# Side-chain preferences at a nanobody interface with shikimate kinase

## The target and its site

The target is shikimate kinase from Candidatus Gottesmanbacteria, possibly a single domain of the full protein.

Target sequence: MNIILIGMRGSGKTTIGKMLAEKLNMGFIETDAIIEKKIGESIIDIIEKSGWQKFRKIEHCIIKEVSFLNNCIISTGGGVVLNNKNVKLLKNNGIIIWLDTDVNILINRIGNNYHRPFLTNKKTAKEDITEAYNNRIIFYKNASSVKIVNNDYPIATVNIIINLFLKLDPYVKFKN

The binder is a nanobody, which starts as: EVQLVESGGGLVQAGGSLRLSCVASGIDIEDLAMAWYRQPPGNERDWVATILDTVTNYADSVKGRFTVSRDNAKNTLYLQMNSLEPEDTATYYCWDDPNEIWGQGTLVTVSS

Co-folded model of the target and the binder:
Amino acid sequence: MNIILIGMRGSGKTTIGKMLAEKLNMGFIETDAIIEKKIGESIIDIIEKSGWQKFRKIEHCIIKEVSFLNNCIISTGGGVVLNNKNVKLLKNNGIIIWLDTDVNILINRIGNNYHRPFLTNKKTAKEDITEAYNNRIIFYKNASSVKIVNNDYPIATVNIIINLFLKLDPYVKFKN
Amino acid sequence: EVQLVESGGGLVQAGGSLRLSCVASGIDIEDLAMAWYRQPPGNERDWVATILDTVTNYADSVKGRFTVSRDNAKNTLYLQMNSLEPEDTATYYCWDDPNEIWGQGTLVTVSS
């Protein structure tokens, strides 16, 4: 059984995912990294050269491939949950966990490296991140089996997820 | 080729109702996150409503007055707009969220 992590950029999917993989003796997979390695280009370059529709087709194919894995922590790209076909595939062999981080904490974690579309200079980074969160919350709620708050130290979040997962998959061995 | 074509706009008196349609071709919208946006004259596009499967969400300014829905057999997204006010005057756009495709828009004008 896999653990699938979804949530906003800055919610800690990579940090939590790597820690889970080590403690549970599971593989760690980032779907965006697989796409970039397989295509040989950054995601931004793929979108600029081939468009969003092609990128979403590539992304869906990668989701099919990783959904057949076992014993993996899978960190997904942010757009994966926008298509229920991806969600259905991931649920067949995994539990989808929504890492929910308070918007104010997301703003602080993203900080000055936040980049938004330059269609207007009227919005602050706080306003853009808040709007993105509000627009995306229904997708995370729709896709996830459980919501885990990730506002504090990563180890606290990791321990909550480990306790949940061991109840669902008793064959997983805890790594010392 | 993916196309989104909005219709149903027009002139309506304050307090009235309209139903907008967005017919999709070249893609099946059943499993996709779809949304409505509106652009008031001289302003930026504002988010109005989102639907994925049966889950919906609305901007605070339209909650209780607007309803987004979908007919998968017709591959069509709807926006039912009730209790319209002059501040609802805008061009309304259908949005295919994962593919980032806009429709052409349909103008709604609400008169006093």
């Amino acid at each position: 059984m896999n653990i699938i992590l979804i949530g906003m950029r800055g919610s800690g999917k990579t940090t939590i995912g790597k820690m889970l993989a080590e403690k549970l003796n599971m593989g760690f997979i980032e779907t965006d990294a697989i796409i970039e390695k397989k295509i040989g280009e950054s995601i931004i370059d793929i979108i600029e050269k081939s468009g969003w529709q092609k990128f979403r087709k590539i992304e869906h194919c990668i989701i099919k491939e990783v959904s057949f894995l076992n014993n993996c922590i899978i960190s997904t790209g942010g757009g994966v949950v926008l298509n229920n076909k991806n969600v259905k595939l991931l649920k067949n062999n995994g539990i989808i966990i929504w890492l929910d981080t308070d918007v104010n904490i997301l703003i602080n974690r993203i900080g000055n490296n936040y980049h938004r579309p330059f269609l207007t200079n009227k919005k602050t980074a706080k306003e853009d991140i808040t709007e993105a969160y509000n627009n995306r919350i229904i997708f995370y709620k729709n896709a996830s089996s459980v919501k885990i708050v990730n506002n504090d130290y990563p180890i606290a979040t990791v321990n909550i997820i480990i306790n949940l997962f061991l109840k669902l998959d008793p064959y997983v061995k805890f790594k010392n | 080729e993916v196309q989104l074509v909005e219709s149903g706009g027009g002139l309506v008196q304050a307090g009235g109702s309209l139903r907008l349609s967005c017919v999709a071709s070249g893609i099946d919208i059943e499993d996709l996150a779809m949304a409505w946006y509106r652009q008031p004259p001289g302003n930026e596009r504002d988010w109005v409503a989102t639907i994925l499967d049966t889950v919906t969400n609305y901007a605070d300014s339209v909650k209780g007055r607007f309803t987004v829905s979908r007919d998968n057999a017709k591959n069509t997204l709807y926006l039912q707009m009730n209790s319209l006010e002059p501040e609802d005057t805008a061009t309304y756009y259908c949005w295919d969220d994962p593919n980032e495709i806009w429709g052409q828009g349909t103008l709604v004008t609400v008169s006093s």

Both chains are numbered sequentially, without an antibody numbering scheme. The site on the target is mostly helical and comprises W52, Q53 and R56, the stretch from V81 to K88, a loop bearing L119 and K122, and the surface from E131 to N142. All structures and binding effects described here come from computation, not measurement.

Each step makes one replacement in the working design, the best sequence so far, and is judged against it.

## Contacts across the three CDR loops

The first step is P98S in CDR3. The binder's proline rests against target R56 and L82, and its backbone hydrogen-bonds to R56. Predicted affinity is lower with serine, so proline stays. The hydrogen bond survives but the packing does not, suggesting that the ring supplies useful nonpolar surface.

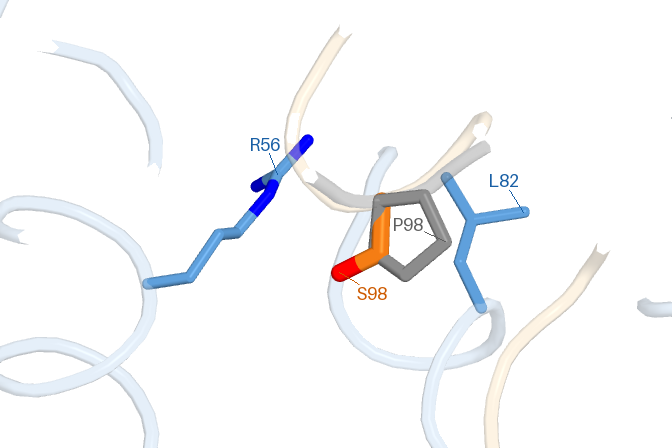
P98S beside target R56 and L82, with the old side chain gray, the new one orange and target residues blue. Throughout, dashed lines are the polar contacts of just the one model drawn; the text goes by what most predictions agree on, which may be fewer bonds.

T50A changes a CDR2 threonine that lies against target I138 and F139. Predicted affinity is higher, and the replacement enters the working design. Alanine touches only F139, while the backbone of binder W47 gains a hydrogen bond to target E131. A smaller side chain may let the two surfaces settle together more comfortably.

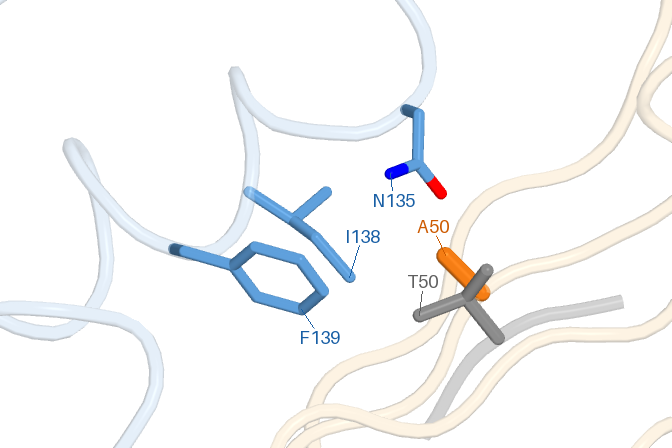
T50A with target N135, I138 and F139.

Further along CDR2, T56I replaces a threonine that only grazes target I138. The variant has lower predicted affinity and is set aside. Isoleucine finds no lasting contact, and the bond from binder W47 to target E131 disappears. The added hydrophobic surface probably has nothing to bury itself against.

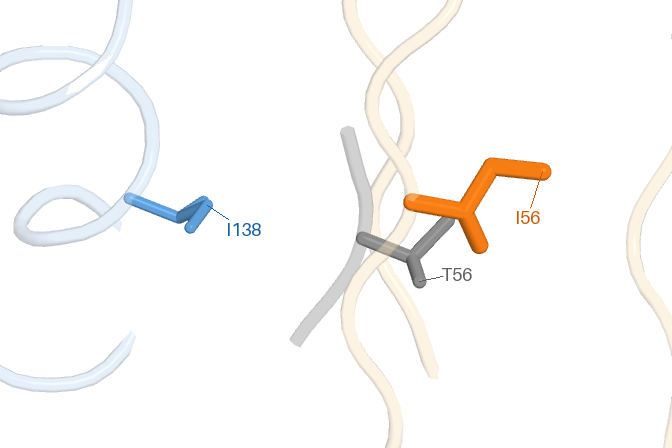
T56I near target I138.

In CDR1, L32Y exchanges a leucine that touches target N83. Predicted affinity is lower here too. Tyrosine still meets N83, but binder D31 loses its packing with target N84 and its salt bridge to K88, and the W47 hydrogen bond is absent. The larger ring may disturb the loop around it.

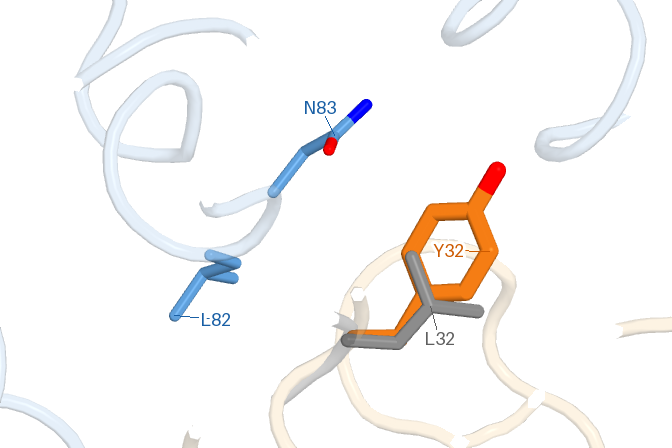
L32Y with target L82 and N83.

P98D returns to the proline that contacts target R56 and L82. The result is a much lower predicted affinity. The nanobody adopts a different pose, in which the aspartate pairs with target K167. A charge seems a poor substitute for the ring, even with an arginine nearby.

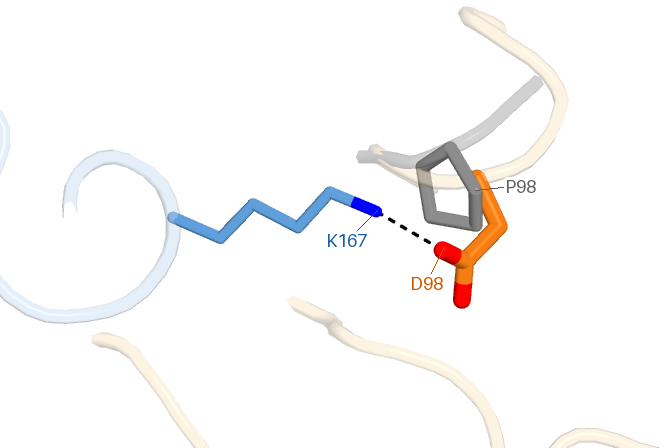
P98D and target K167, with the earlier binder superimposed on the variant's pose.

## The CDR1 backbone and the surface around target F139

Binder D31 makes a backbone-to-backbone hydrogen bond with target N84, lies against N84 and K85, and forms a salt bridge with K88. With D31N, predicted affinity is far lower, and the complex cannot be modelled with confidence. Asparagine removes the charge at nearly constant size, but without a reliable structure the cause remains uncertain.

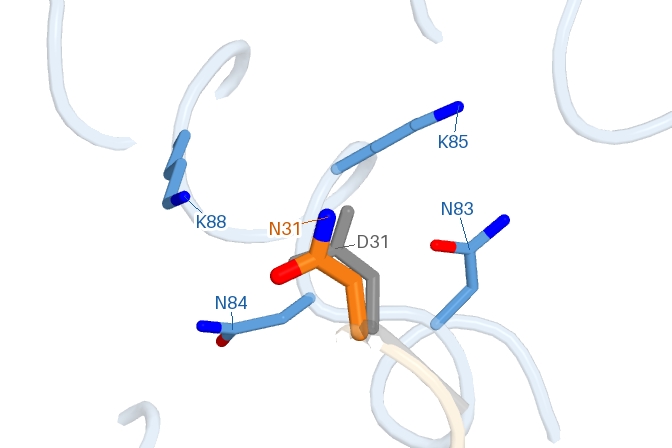
D31N superimposed on the working design's pose, with target N83, N84, K85 and K88.

A50I enlarges the binder alanine that touches target F139. Predicted affinity is much lower, and alanine is retained. Isoleucine also reaches F139, but binder N57 loses contact with target I138 and W47 loses its bond to E131. Alanine, threonine and isoleucine fare progressively worse here, which points to limited room.

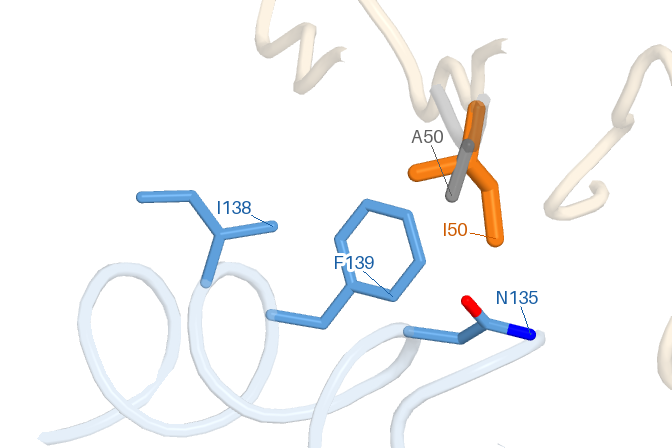
A50I among target N135, I138 and F139.

D31Q puts a longer, neutral side chain in place of the aspartate that contacts target N84, K85 and K88. Again predicted affinity is far lower, and no dependable pose emerges. Both amides are poorly tolerated, although there are no contacts to show why.

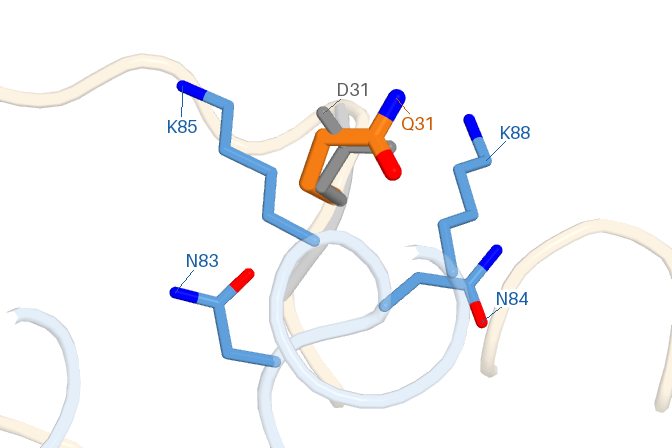
D31Q superimposed on the working design's pose, with target N83, N84, K85 and K88.

## CDR3 and the polar margins

E100Q neutralises a CDR3 glutamate that now simply rests on target W52. This gives higher predicted affinity and is carried forward alongside T50A. Glutamine keeps the W52 contact, touches target L119 and hydrogen-bonds to its backbone, while binder Y37 gains a hydrogen bond to target N135. An amide can donate hydrogen bonds and costs less to bury than a carboxylate, which may explain the gain. The W47 bond to target E131 is lost, so it is evidently dispensable.

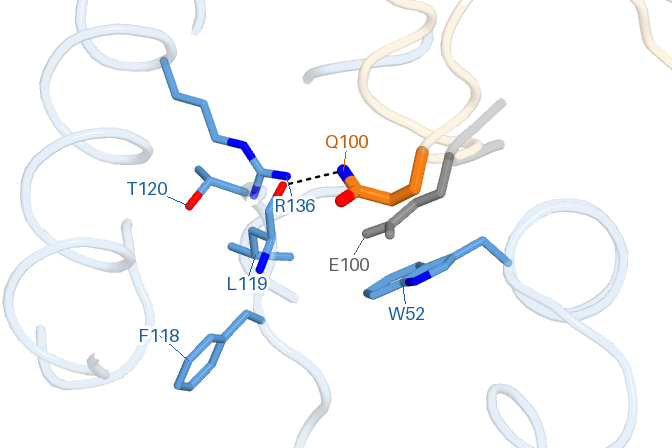
E100Q with target W52, F118, L119, T120 and R136.

P98T places a branched side chain where proline meets target R56 and L82. Predicted affinity is lower, and the working design is unchanged. Threonine preserves those contacts and adds a hydrogen bond to the L82 backbone, and binder D53 reaches target N84. However, binder L32 parts from target N83 and binder D97 from target L82. Proline may therefore matter for loop shape as well as packing.

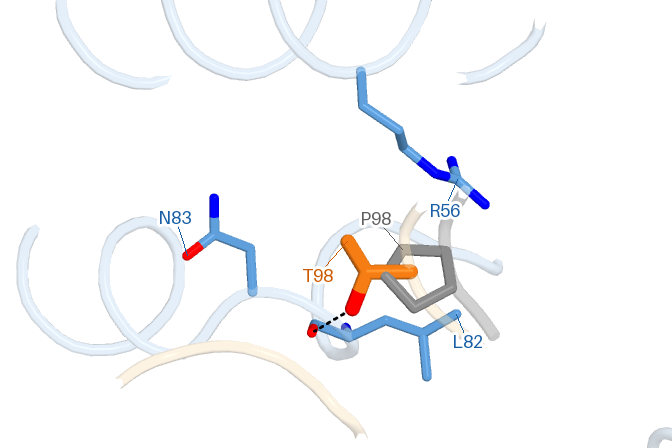
P98T beside target R56, L82 and N83.

N57D introduces a charge at a CDR2 asparagine whose contact at this stage is target I138. Predicted affinity is higher, so the working design takes it up. Aspartate touches the same residue, leaving the gain unexplained by contacts. Longer-range attraction to the site's basic residues is one possibility.

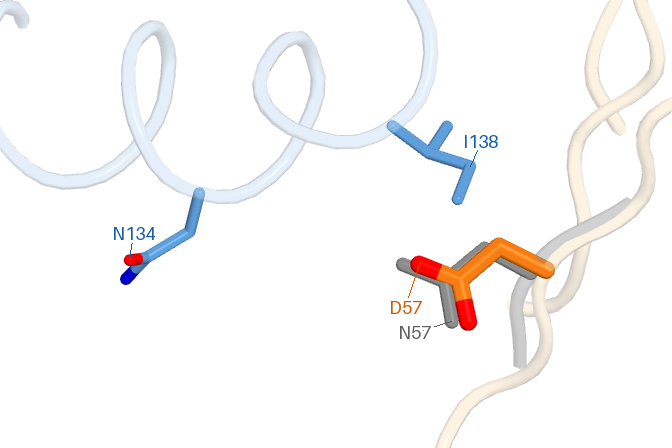
N57D near target N134 and I138.

D31S shortens the CDR1 residue that bonds to the backbone of target N84, touches N84 and K85, and pairs with K88. Predicted affinity is essentially unchanged, and aspartate is kept. Serine retains the backbone bond and the K85 contact, and hydrogen-bonds to target N83. The salt bridge is thus not essential, and loss of charge alone cannot account for the amide results. A compact side chain with a suitable polar partner may be enough.

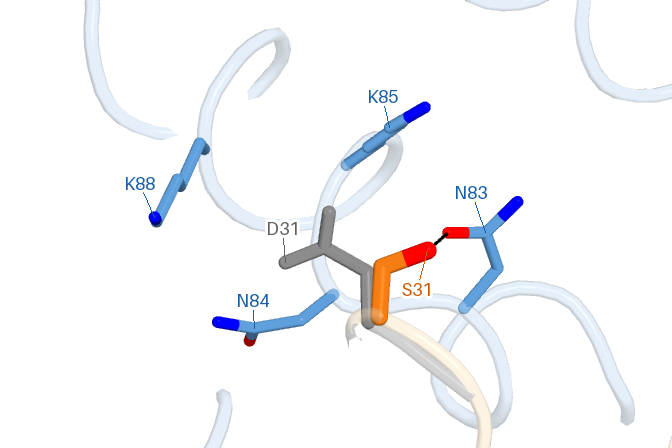
D31S with target N83, N84, K85 and K88.

## The patch from target L82 to N142

Binder A33 sits against target L82 and F139 and shares a backbone hydrogen bond with L82. For A33W, predicted affinity is much lower. No trustworthy pose is obtained, plausibly because an indole cannot fit where the two backbones approach so closely.

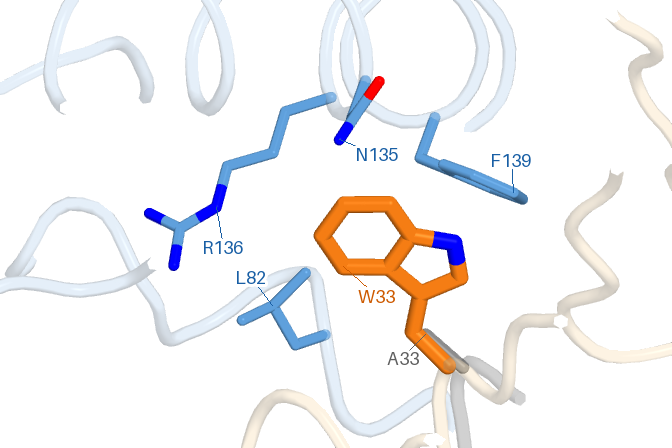
A33W with target L82, N135, R136 and F139.

D57F sets an aromatic ring in place of the aspartate beside target I138. The working design keeps its aspartate, as predicted affinity is far lower. Phenylalanine still touches I138, but binder V55 loses that contact, W47 leaves target N135, and D31 no longer packs against target N84. Binder L52 and D53 meet N84 instead. The bulk appears to shift the interface.

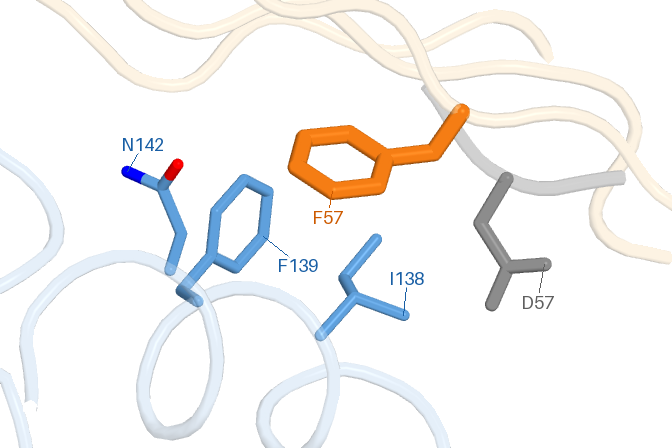
D57F with target I138, F139 and N142.

V55D replaces a CDR2 valine that contacts target I138 and N142. Predicted affinity stays about level, and the replacement is not adopted. Aspartate touches only N142, so the valine's packing with I138 probably contributes little.

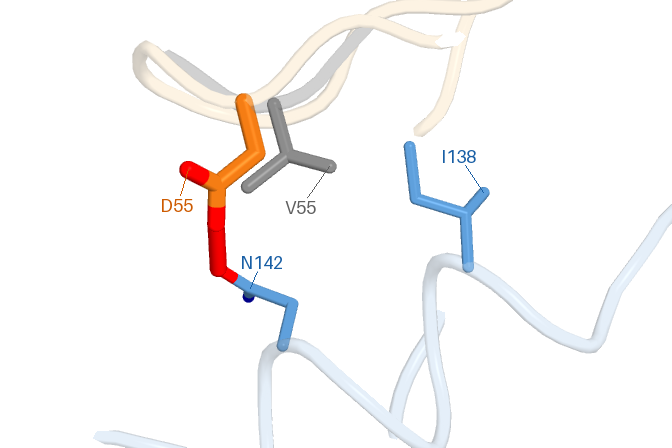
V55D beside target I138 and N142.

With P98E, a long acidic side chain replaces the proline against target R56 and L82. Predicted affinity is much lower. Glutamate keeps the original contacts and adds target N83, and binder Q100 regains a hydrogen bond to the target L119 backbone that comes and goes between models. These contacts do not explain the decline. Neither acid forms a salt bridge with R56, and placing an unpaired charge near L82 may be costly.

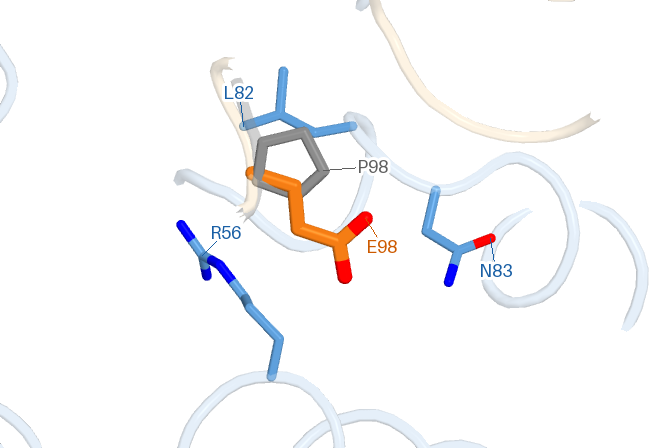
P98E with target R56, L82 and N83.

L52D alters the binder leucine that lies on target F139. The variant's predicted affinity is lower, so leucine remains. Aspartate still touches F139, and binder D53 gains packing and a hydrogen bond with target N84 and a salt bridge to K88. These additions apparently fail to offset putting a carboxylate against a hydrophobic ring.

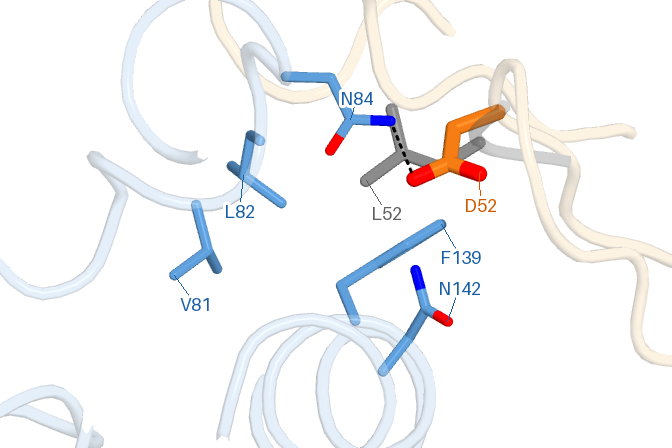
L52D among target V81, L82, N84, F139 and N142.

P98F offers a large nonpolar side chain in place of the proline at target R56 and L82. Predicted affinity is lower than with proline. Phenylalanine keeps the same contacts and reaches target N83, and the Q100 bond to target L119 reappears. Hydrophobic surface alone seems insufficient, consistent with a role for proline's constrained backbone.

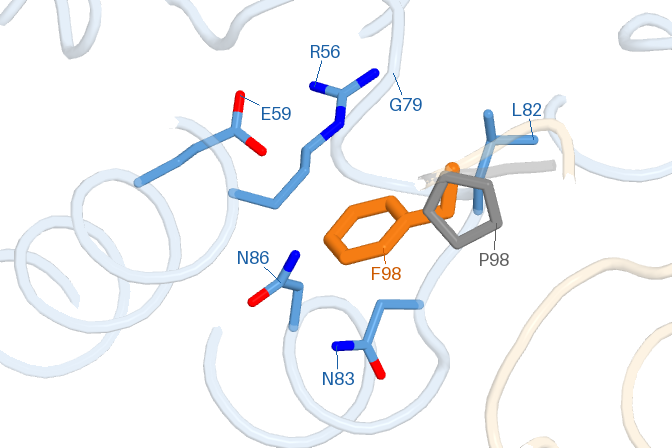
P98F with target R56, E59, G79, L82, N83 and N86.

## The interface as a whole

The best design carries T50A+N57D+E100Q, and its predicted affinity is much higher than that of the starting nanobody.

Final sequence: EVQLVESGGGLVQAGGSLRLSCVASGIDIEDLAMAWYRQPPGNERDWVAAILDTVTDYADSVKGRFTVSRDNAKNTLYLQMNSLEPEDTATYYCWDDPNQIWGQGTLVTVSS

Its interface is modelled with confidence and includes salt bridges from binder E44 to target K122 and from binder D97 to target R136. Binder Q100 rests on target W52 without the L119 bond, which should be regarded as tentative.

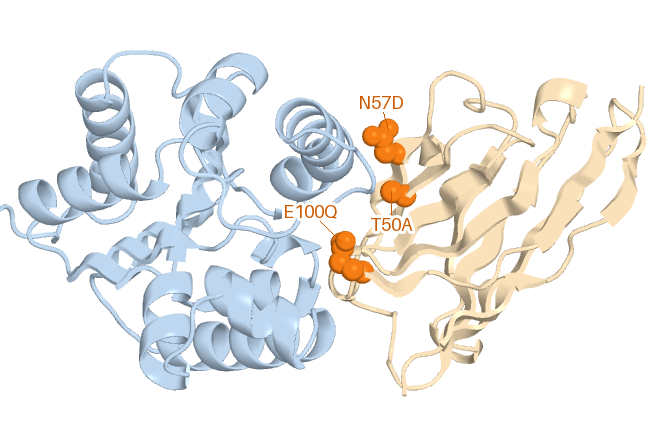
The final complex, with the target pale blue, the binder pale orange and the side chains that differ from the start as orange spheres.

The predictions favor a binder that fits closely over target L82, I138 and F139, secured by backbone hydrogen bonds from binder positions 31, 33 and 98 to target N84, L82 and R56. On the binder, they favor small alanines at 33 and 50, leucines at 32 and 52, and proline at 98, which outperforms every alternative tried. Around this core, they prefer aspartate at 57 and neutral glutamine at 100. Position 31 accepts aspartate or serine, and position 55 valine or aspartate.

The changes to avoid are added bulk at binder positions 32, 33, 50 and 57, isoleucine at 56, amides at 31, and acidic side chains at 52 and especially 98. On this surface, predicted affinity appears to depend more on close fit and loop shape than on accumulating contacts.